Engineer: What surface does this nanobody cover on its target, a bacterial TIGR04076 family protein?

Target: MRDPMLTAFAKEMLKMSDEDIEKVPPEQEQDFKNAMANFAKYRLVAEVAQARYCAAGVHVGQKLVLNGVQIDGDASDCPLCVGLIAPLERAWAVFLDRCYKNRDLTAPLGGVRCADPGLDAGGLGSVLFDVRIEEIG

Starting binder: EVQLVESGGGLVQPGGSLRLSCAASGRTDGIVIMGWFRQAPGQEREFVALIVLKSGTTDYSDSAKGRFTISRDNAKNTVYLQMNSLKPEDTGVYFCAAIARGYFASLYWGQGTQVTVSS

Modelled complex:
Amino acid sequence: MRDPMLTAFAKEMLKMSDEDIEKVPPEQEQDFKNAMANFAKYRLVAEVAQARYCAAGVHVGQKLVLNGVQIDGDASDCPLCVGLIAPLERAWAVFLDRCYKNRDLTAPLGGVRCADPGLDAGGLGSVLFDVRIEEIG
Amino acid sequence: EVQLVESGGGLVQPGGSLRLSCAASGRTDGIVIMGWFRQAPGQEREFVALIVLKSGTTDYSDSAKGRFTISRDNAKNTVYLQMNSLKPEDTGVYFCAAIARGYFASLYWGQGTQVTVSS
Repeated sequence: MRDPMLTAFAKEMLKMSDEDIEKVPPEQEQDFKNAMANFAKYRLVAEVAQARYCAAGVHVGQKLVLNGVQIDGDASDCPLCVGLIAPLERAWAVFLDRCYKNRDLTAPLGGVRCADPGLDAGGLGSVLFDVRIEEIG
Repeated sequence: EVQLVESGGGLVQPGGSLRLSCAASGRTDGIVIMGWFRQAPGQEREFVALIVLKSGTTDYSDSAKGRFTISRDNAKNTVYLQMNSLKPEDTGVYFCAAIARGYFASLYWGQGTQVTVSS
């Protein structure tokens, strides 16, 4: 790891040893620098587009906001349904790759469904989120 | 969510001094490290100095050691770069940078302030 700011963060905040800091390959260091810059500018938003019989009480217009690798509890007004975790993580993985590799962050992500298959398919509720990347600010 | 505004740049003769300021605003409670970089015409942006805000730990490039001092005013979310014994090779755009620890480590940059050292 050669970047002084990232090295200071790794040492002082992450408490990484000097040996482990030296092991970071240049390409991986560049990915982290790209992600840090993109996370300063962009966030992932999952907005409820459709909601039917959701046991978690989710309704249209509610949002889950992800900043970096965490859900922003202050910016989110939607309960996190356990059945949404895996589908949402897949959308997040795409966002993360775009941030690491400086890909097109404006490209659509599409929709994500809660794991509940709905009344006609042996479940009860049906929730569709519209997932997008937004500029912060 | 963090904005950085540099000031204090200008034209100065060799051997002179300048004091740069960088004020942080927005969600500043997560800022952990601030620093200065510079970019000379036709060159890559290069590290000058950094400070870890909590501990006060500093680091300097070889070209800055002994001539430049980074300091902080945590109450104002501001860092300063005192530049003494300026040389023509110090000419360039000086950028403030900040790492904020919140939901992830985020790196923010200011717009830069021009420093010109010329007789």

Analyst: It covers a largely hydrophobic helical patch, including target Met5, Phe9, Met13, Met36 and Phe39, and a more polar loop from Asn67 to Asp72. Numbering is sequential along each chain. All structures and outcomes here come from computational prediction, not measurement.

Engineer: If the binder carries I33S and L107Q, does predicted binding get stronger?

Analyst: No, it weakens greatly, with no reliable pose. Originally, CDR1's Ile33 rests against target Met5, Ala8 and Phe9, while CDR3's Leu107 meets target Met36 through packing and a backbone hydrogen bond. Polar replacements probably suit these greasy surfaces poorly.

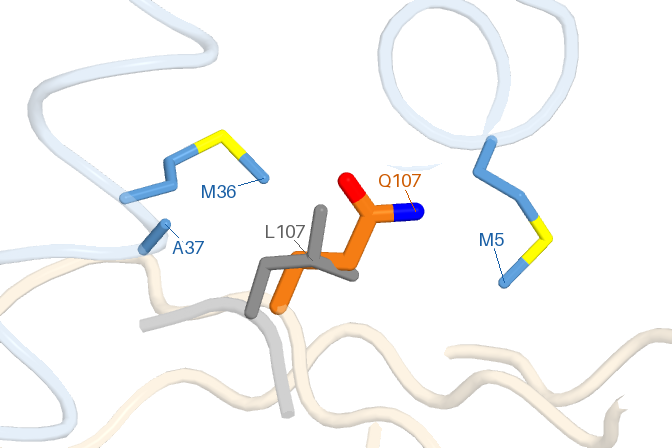
L107Q beside target Met5, Met36 and Ala37, with the old side chain gray, the new orange and target residues blue. These views use one predicted model apiece and draw its polar contacts as dashes; the text counts only contacts that most of the models share.

Engineer: Do A97G and A98P make it bind better in the model?

Analyst: No, far worse, with no dependable placement. Both CDR3 alanines only graze target Met5, so glycine's flexibility or proline's rigidity may be disturbing the loop's base.

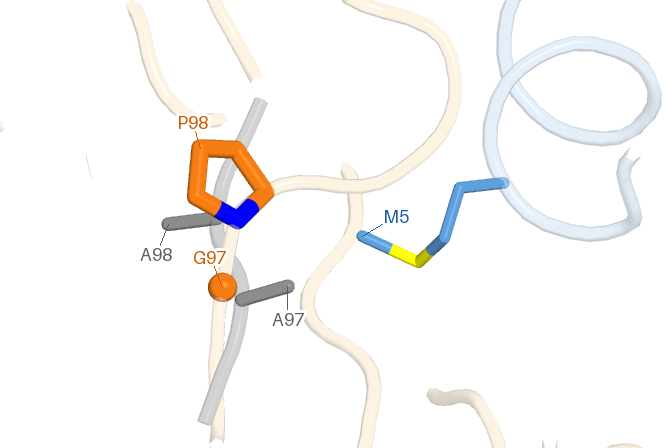
A97G and A98P laid onto the earlier pose, near target Met5.

Engineer: With S55T and G102N, is the predicted hold any different?

Analyst: Yes, it holds on better, and this mutant becomes the running best. CDR2's Thr55 gains a faint contact with target Glu12, while CDR3 position 102 loses one with target Gln70. These contacts don't explain the gain.

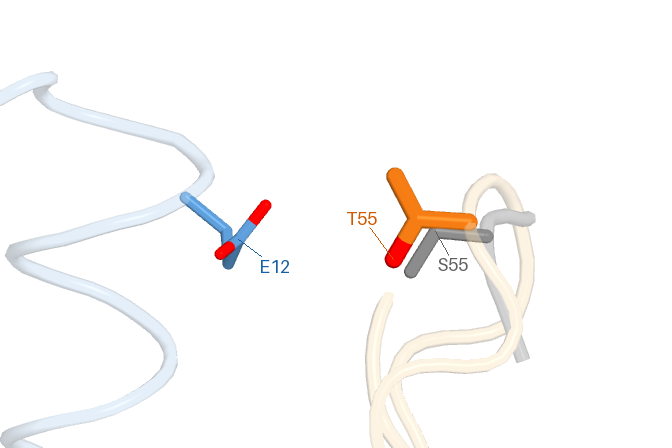
S55T near target Glu12.

Engineer: Do G35P, D59Y, F104G and Y108V raise, lower or preserve predicted binding?

Analyst: They lower it sharply. Binder Pro35 and Tyr59 gain helix contacts, but Gly104 trades packing against target Phe39 and Val69 for a backbone hydrogen bond to Gln70, and binder Val108 loses target Ala40. The pose shifts, and CDR1 contacts fall away. Losing the aromatic rings may contribute.

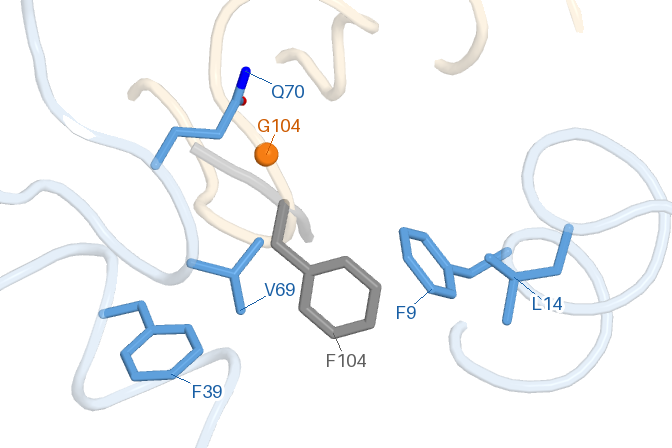
F104G with target Phe39, Val69 and Gln70.

Engineer: Are I99W, N102E, F104Y and L107M favourable?

Analyst: No, they are predicted to be very unfavourable, and no convincing pose emerges. Binder Ile99 normally nestles among target Met5, Phe9 and Met36. Tryptophan may be too large there, though its effect isn't isolated.

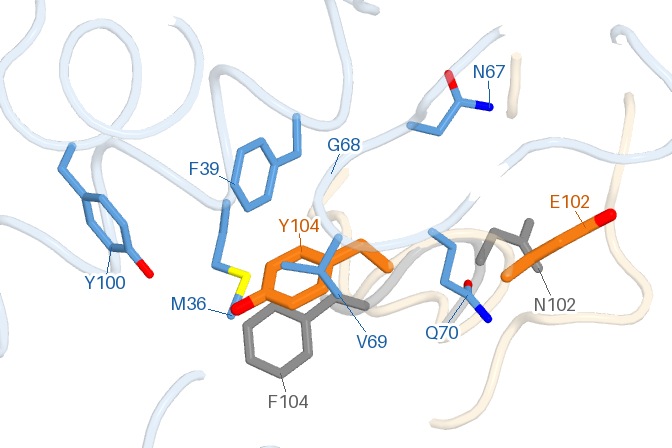
F104Y and N102E near target Phe39, Val69 and Gln70.

Engineer: Would A97G, I99E, A105Y and Y108Q strengthen binding?

Analyst: No, predicted binding is much weaker and the placement uncertain. Glu99 would bring charge into a hydrophobic site, and Tyr105 may crowd the space where the binder's alanine meets target Phe9 and Met36.

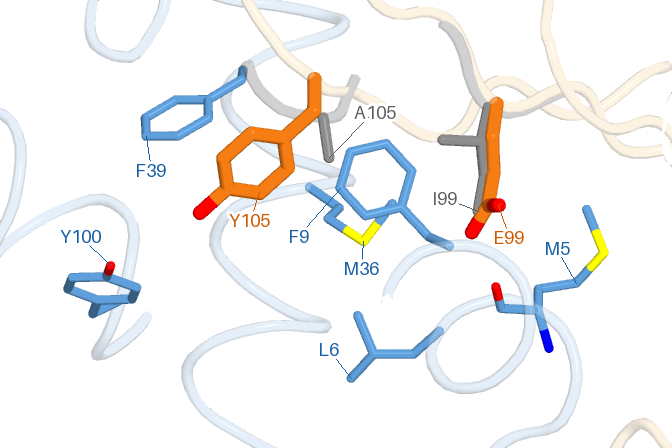
A105Y and I99E among target Met5, Phe9 and Met36.

Engineer: Does V52T make it bind better?

Analyst: No, computed binding stays about the same. This CDR2 position's contact with target Glu12 lightens, and binder Tyr103 loses its hydrogen bond to target Asp72. Threonine, similar to valine in shape, seems tolerable beside a charged neighbour.

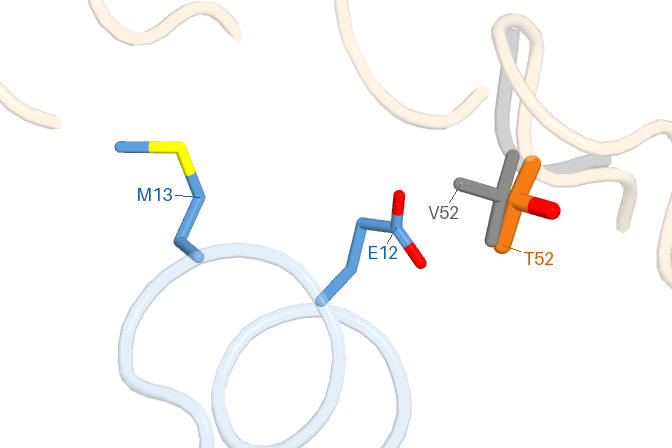
V52T beside target Glu12 and Met13.

Engineer: Do D59N and A105F change the hold?

Analyst: Yes, it is predicted to loosen. Binder position 59 has no lasting contact either way. Phe105 keeps target Phe9 but exchanges Met36 for Met13, and binder Arg27 loses its salt bridge to target Asp72. The ring may fit poorly in alanine's space.

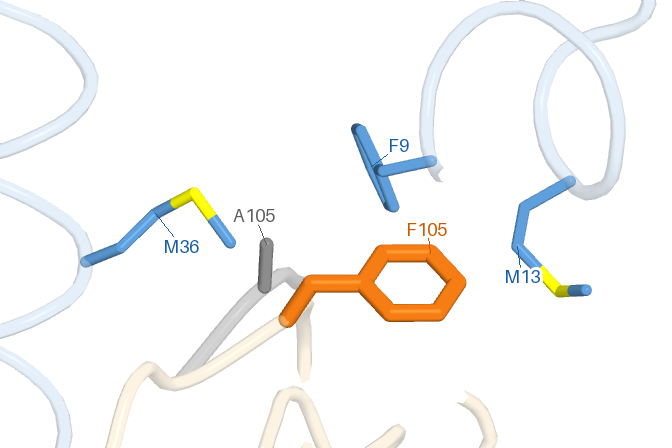
A105F with target Phe9, Met13 and Met36.

Engineer: What do I33H and Y103I do to predicted binding?

Analyst: They lower it greatly, leaving no trustworthy pose. Histidine brings polarity to binder Ile33's hydrophobic site. Isoleucine replaces CDR3's Tyr103, which lies along target Asn67, Gln70 and Asp72 and hydrogen-bonds to that loop. Either could be responsible.

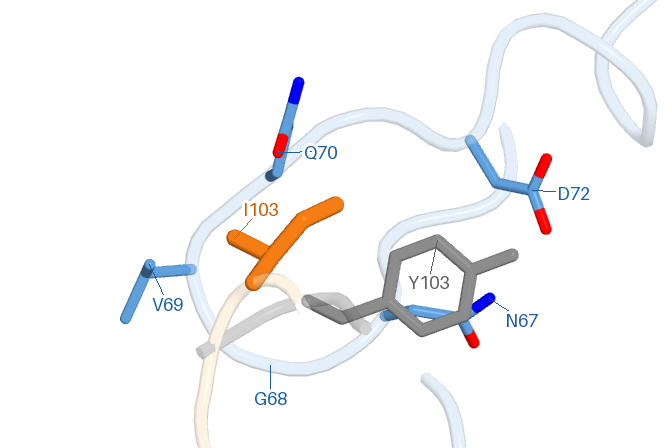
Y103I against target Asn67, Gln70 and Asp72.

Engineer: Is I99F with R101Y a favourable change?

Analyst: No, the prediction is unfavourable. Binder Phe99 adds target Leu6, and Tyr101 settles on target Phe9 and Met13, which arginine only brushes. However, binder Val32 loses target Phe9, and binder Tyr103 loses some loop contacts. Added bulk may displace its neighbours.

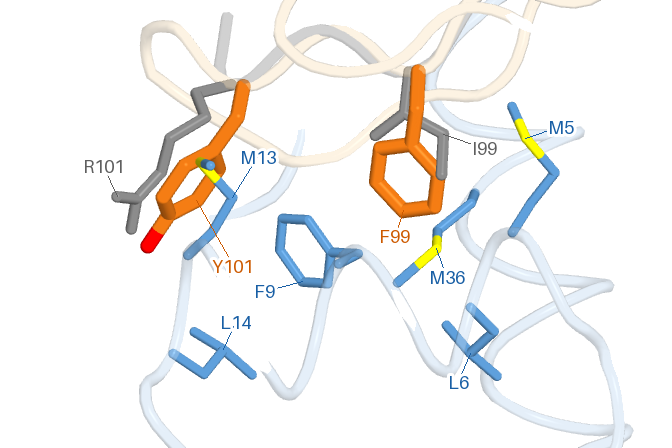
I99F and R101Y near target Leu6, Phe9 and Met13.

Engineer: Would binding strengthen with V52T, Y103L, F104K and A105P?

Analyst: No, it is expected to stay about the same. Binder Lys104 hydrogen-bonds to target Asn67 and the Phe39 backbone, but Leu103 lacks some of tyrosine's hydrogen bonds, and binder Arg27 loses its salt bridge. Thr52 and Pro105 keep the existing partners. Gains and losses may cancel.

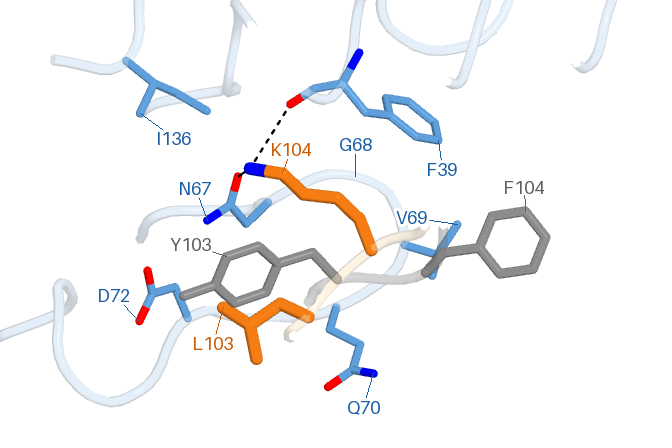
Y103L and F104K with target Phe39, Asn67 and Asp72.

Engineer: Does it hold any differently with A105P and S106A?

Analyst: Not really, the modelled hold is much as before. Binder position 105 still contacts target Phe9 and Met36, and position 106 still meets target Phe39 and Ala40. Serine's hydroxyl appears dispensable.

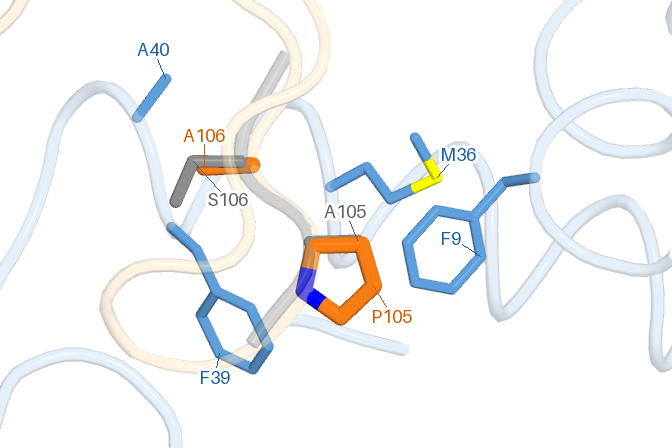
A105P and S106A beside target Phe9, Met36, Phe39 and Ala40.

Engineer: Do M34T, Y103L, F104K and S106A raise, lower or preserve predicted binding?

Analyst: They raise it, and all join the running best. Binder Lys104 again bonds to target Asn67 and the Phe39 backbone, its amine suiting their oxygens while its carbon chain can pack. Leu103 keeps tyrosine's packing without its hydrogen bonds, and CDR1's Thr34, like methionine, only skims target Met5. Binder Arg101 gains packing against target Phe9, while binder Ala105 loses target Met36. All but M34T also appear in neutral mutants, but none is isolated.

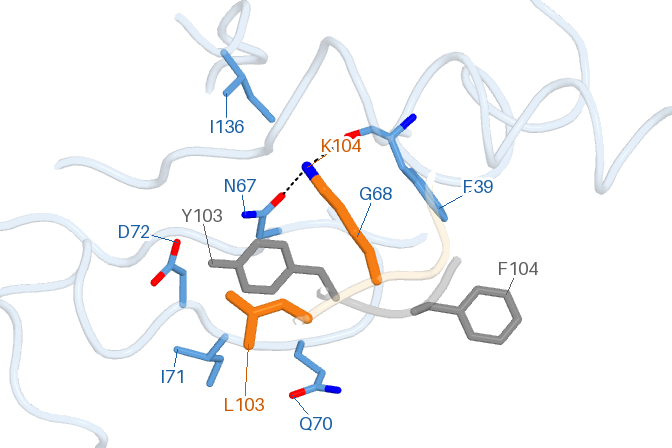
Y103L and F104K near target Phe39, Asn67 and Gln70.

Engineer: Are L50E, I99T, N102S and A105V favourable?

Analyst: No, they are strongly unfavourable in the prediction, with no settled pose. CDR2's Leu50 normally covers target Pro4, Met5 and Ala8. Charge there, plus a smaller polar residue at binder position 99, probably undermines the hydrophobic centre.

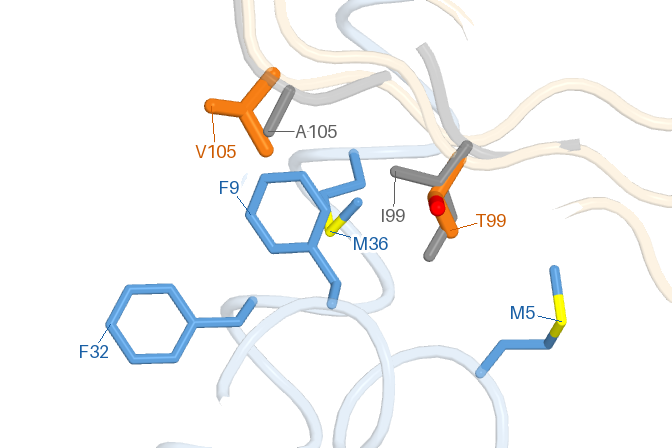
I99T and A105V among target Met5, Phe9 and Met36.

Engineer: Would A105P alone strengthen binding now?

Analyst: Yes, predicted binding gets stronger, and proline is carried forward. Binder Ala105 reaches only target Phe9, whereas proline also reaches Phe32, Met36 and Phe39. Its compact ring may fill a gap in this running best. In the earlier neutral mutants, it adds no partners to alanine's.

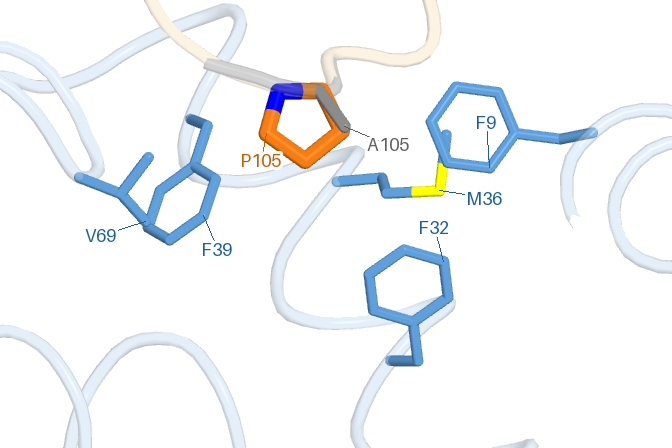
A105P with target Phe9, Phe32, Met36 and Phe39.

Engineer: Do I33V and R101Y make it bind better?

Analyst: Yes, computed binding goes up, and both are kept. Binder Tyr101 replaces arginine's hydrogen bond to the target Met13 backbone with one to Gln70, and lies against Phe9 and Met13. Binder Val33 keeps target Met5 and Ala8 but releases Phe9, and binder Ala106 loses target Phe39. R101Y fares worse alongside I99F, so its value may depend on its neighbours; valine may leave it room.

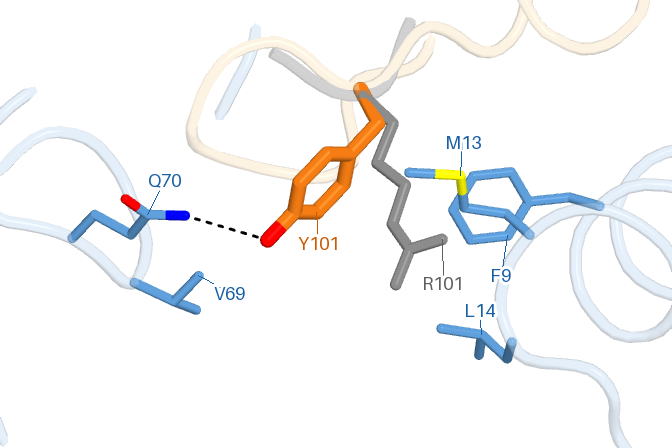
R101Y beside target Phe9, Met13 and Gln70.

Engineer: Which design is best overall?

Analyst: This last mutant, predicted to bind far better than the start, with a confidently modelled interface. It carries I33V, M34T, S55T, R101Y, G102N, Y103L, F104K, A105P and S106A.

Final binder: EVQLVESGGGLVQPGGSLRLSCAASGRTDGIVVTGWFRQAPGQEREFVALIVLKTGTTDYSDSAKGRFTISRDNAKNTVYLQMNSLKPEDTGVYFCAAIAYNLKPALYWGQGTQVTVSS

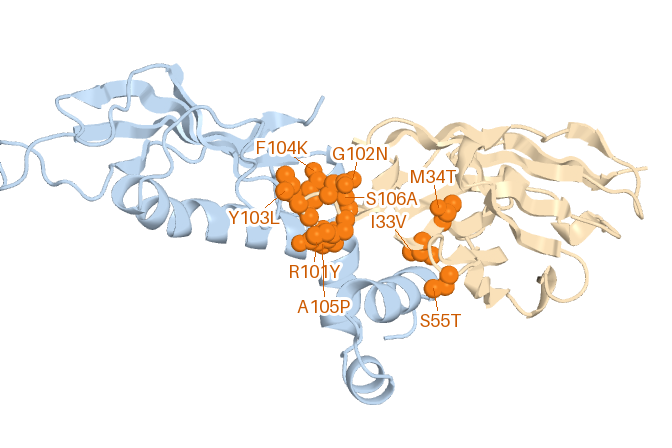
The final complex, with the target pale blue, the binder pale orange and changed side chains as orange spheres.

Engineer: What does this target want from a binder?

Analyst: The predictions favour medium-sized aliphatic residues over the target's Met5 and Phe9 patch, supplied by binder Val33, Leu50 and Ile99, with compact Pro105 and Leu107 against target Met36. Toward the polar loop, they favour a combination of binder Leu103 for packing and Tyr101 and Lys104 for both packing and hydrogen bonds.

They disfavour mutants with polar or charged residues at binder positions 33, 50, 99 or 107, aromatic bulk at 99 or 105, or glycine and proline at CDR3's base. Those warnings come from combined substitutions, so each is an inference.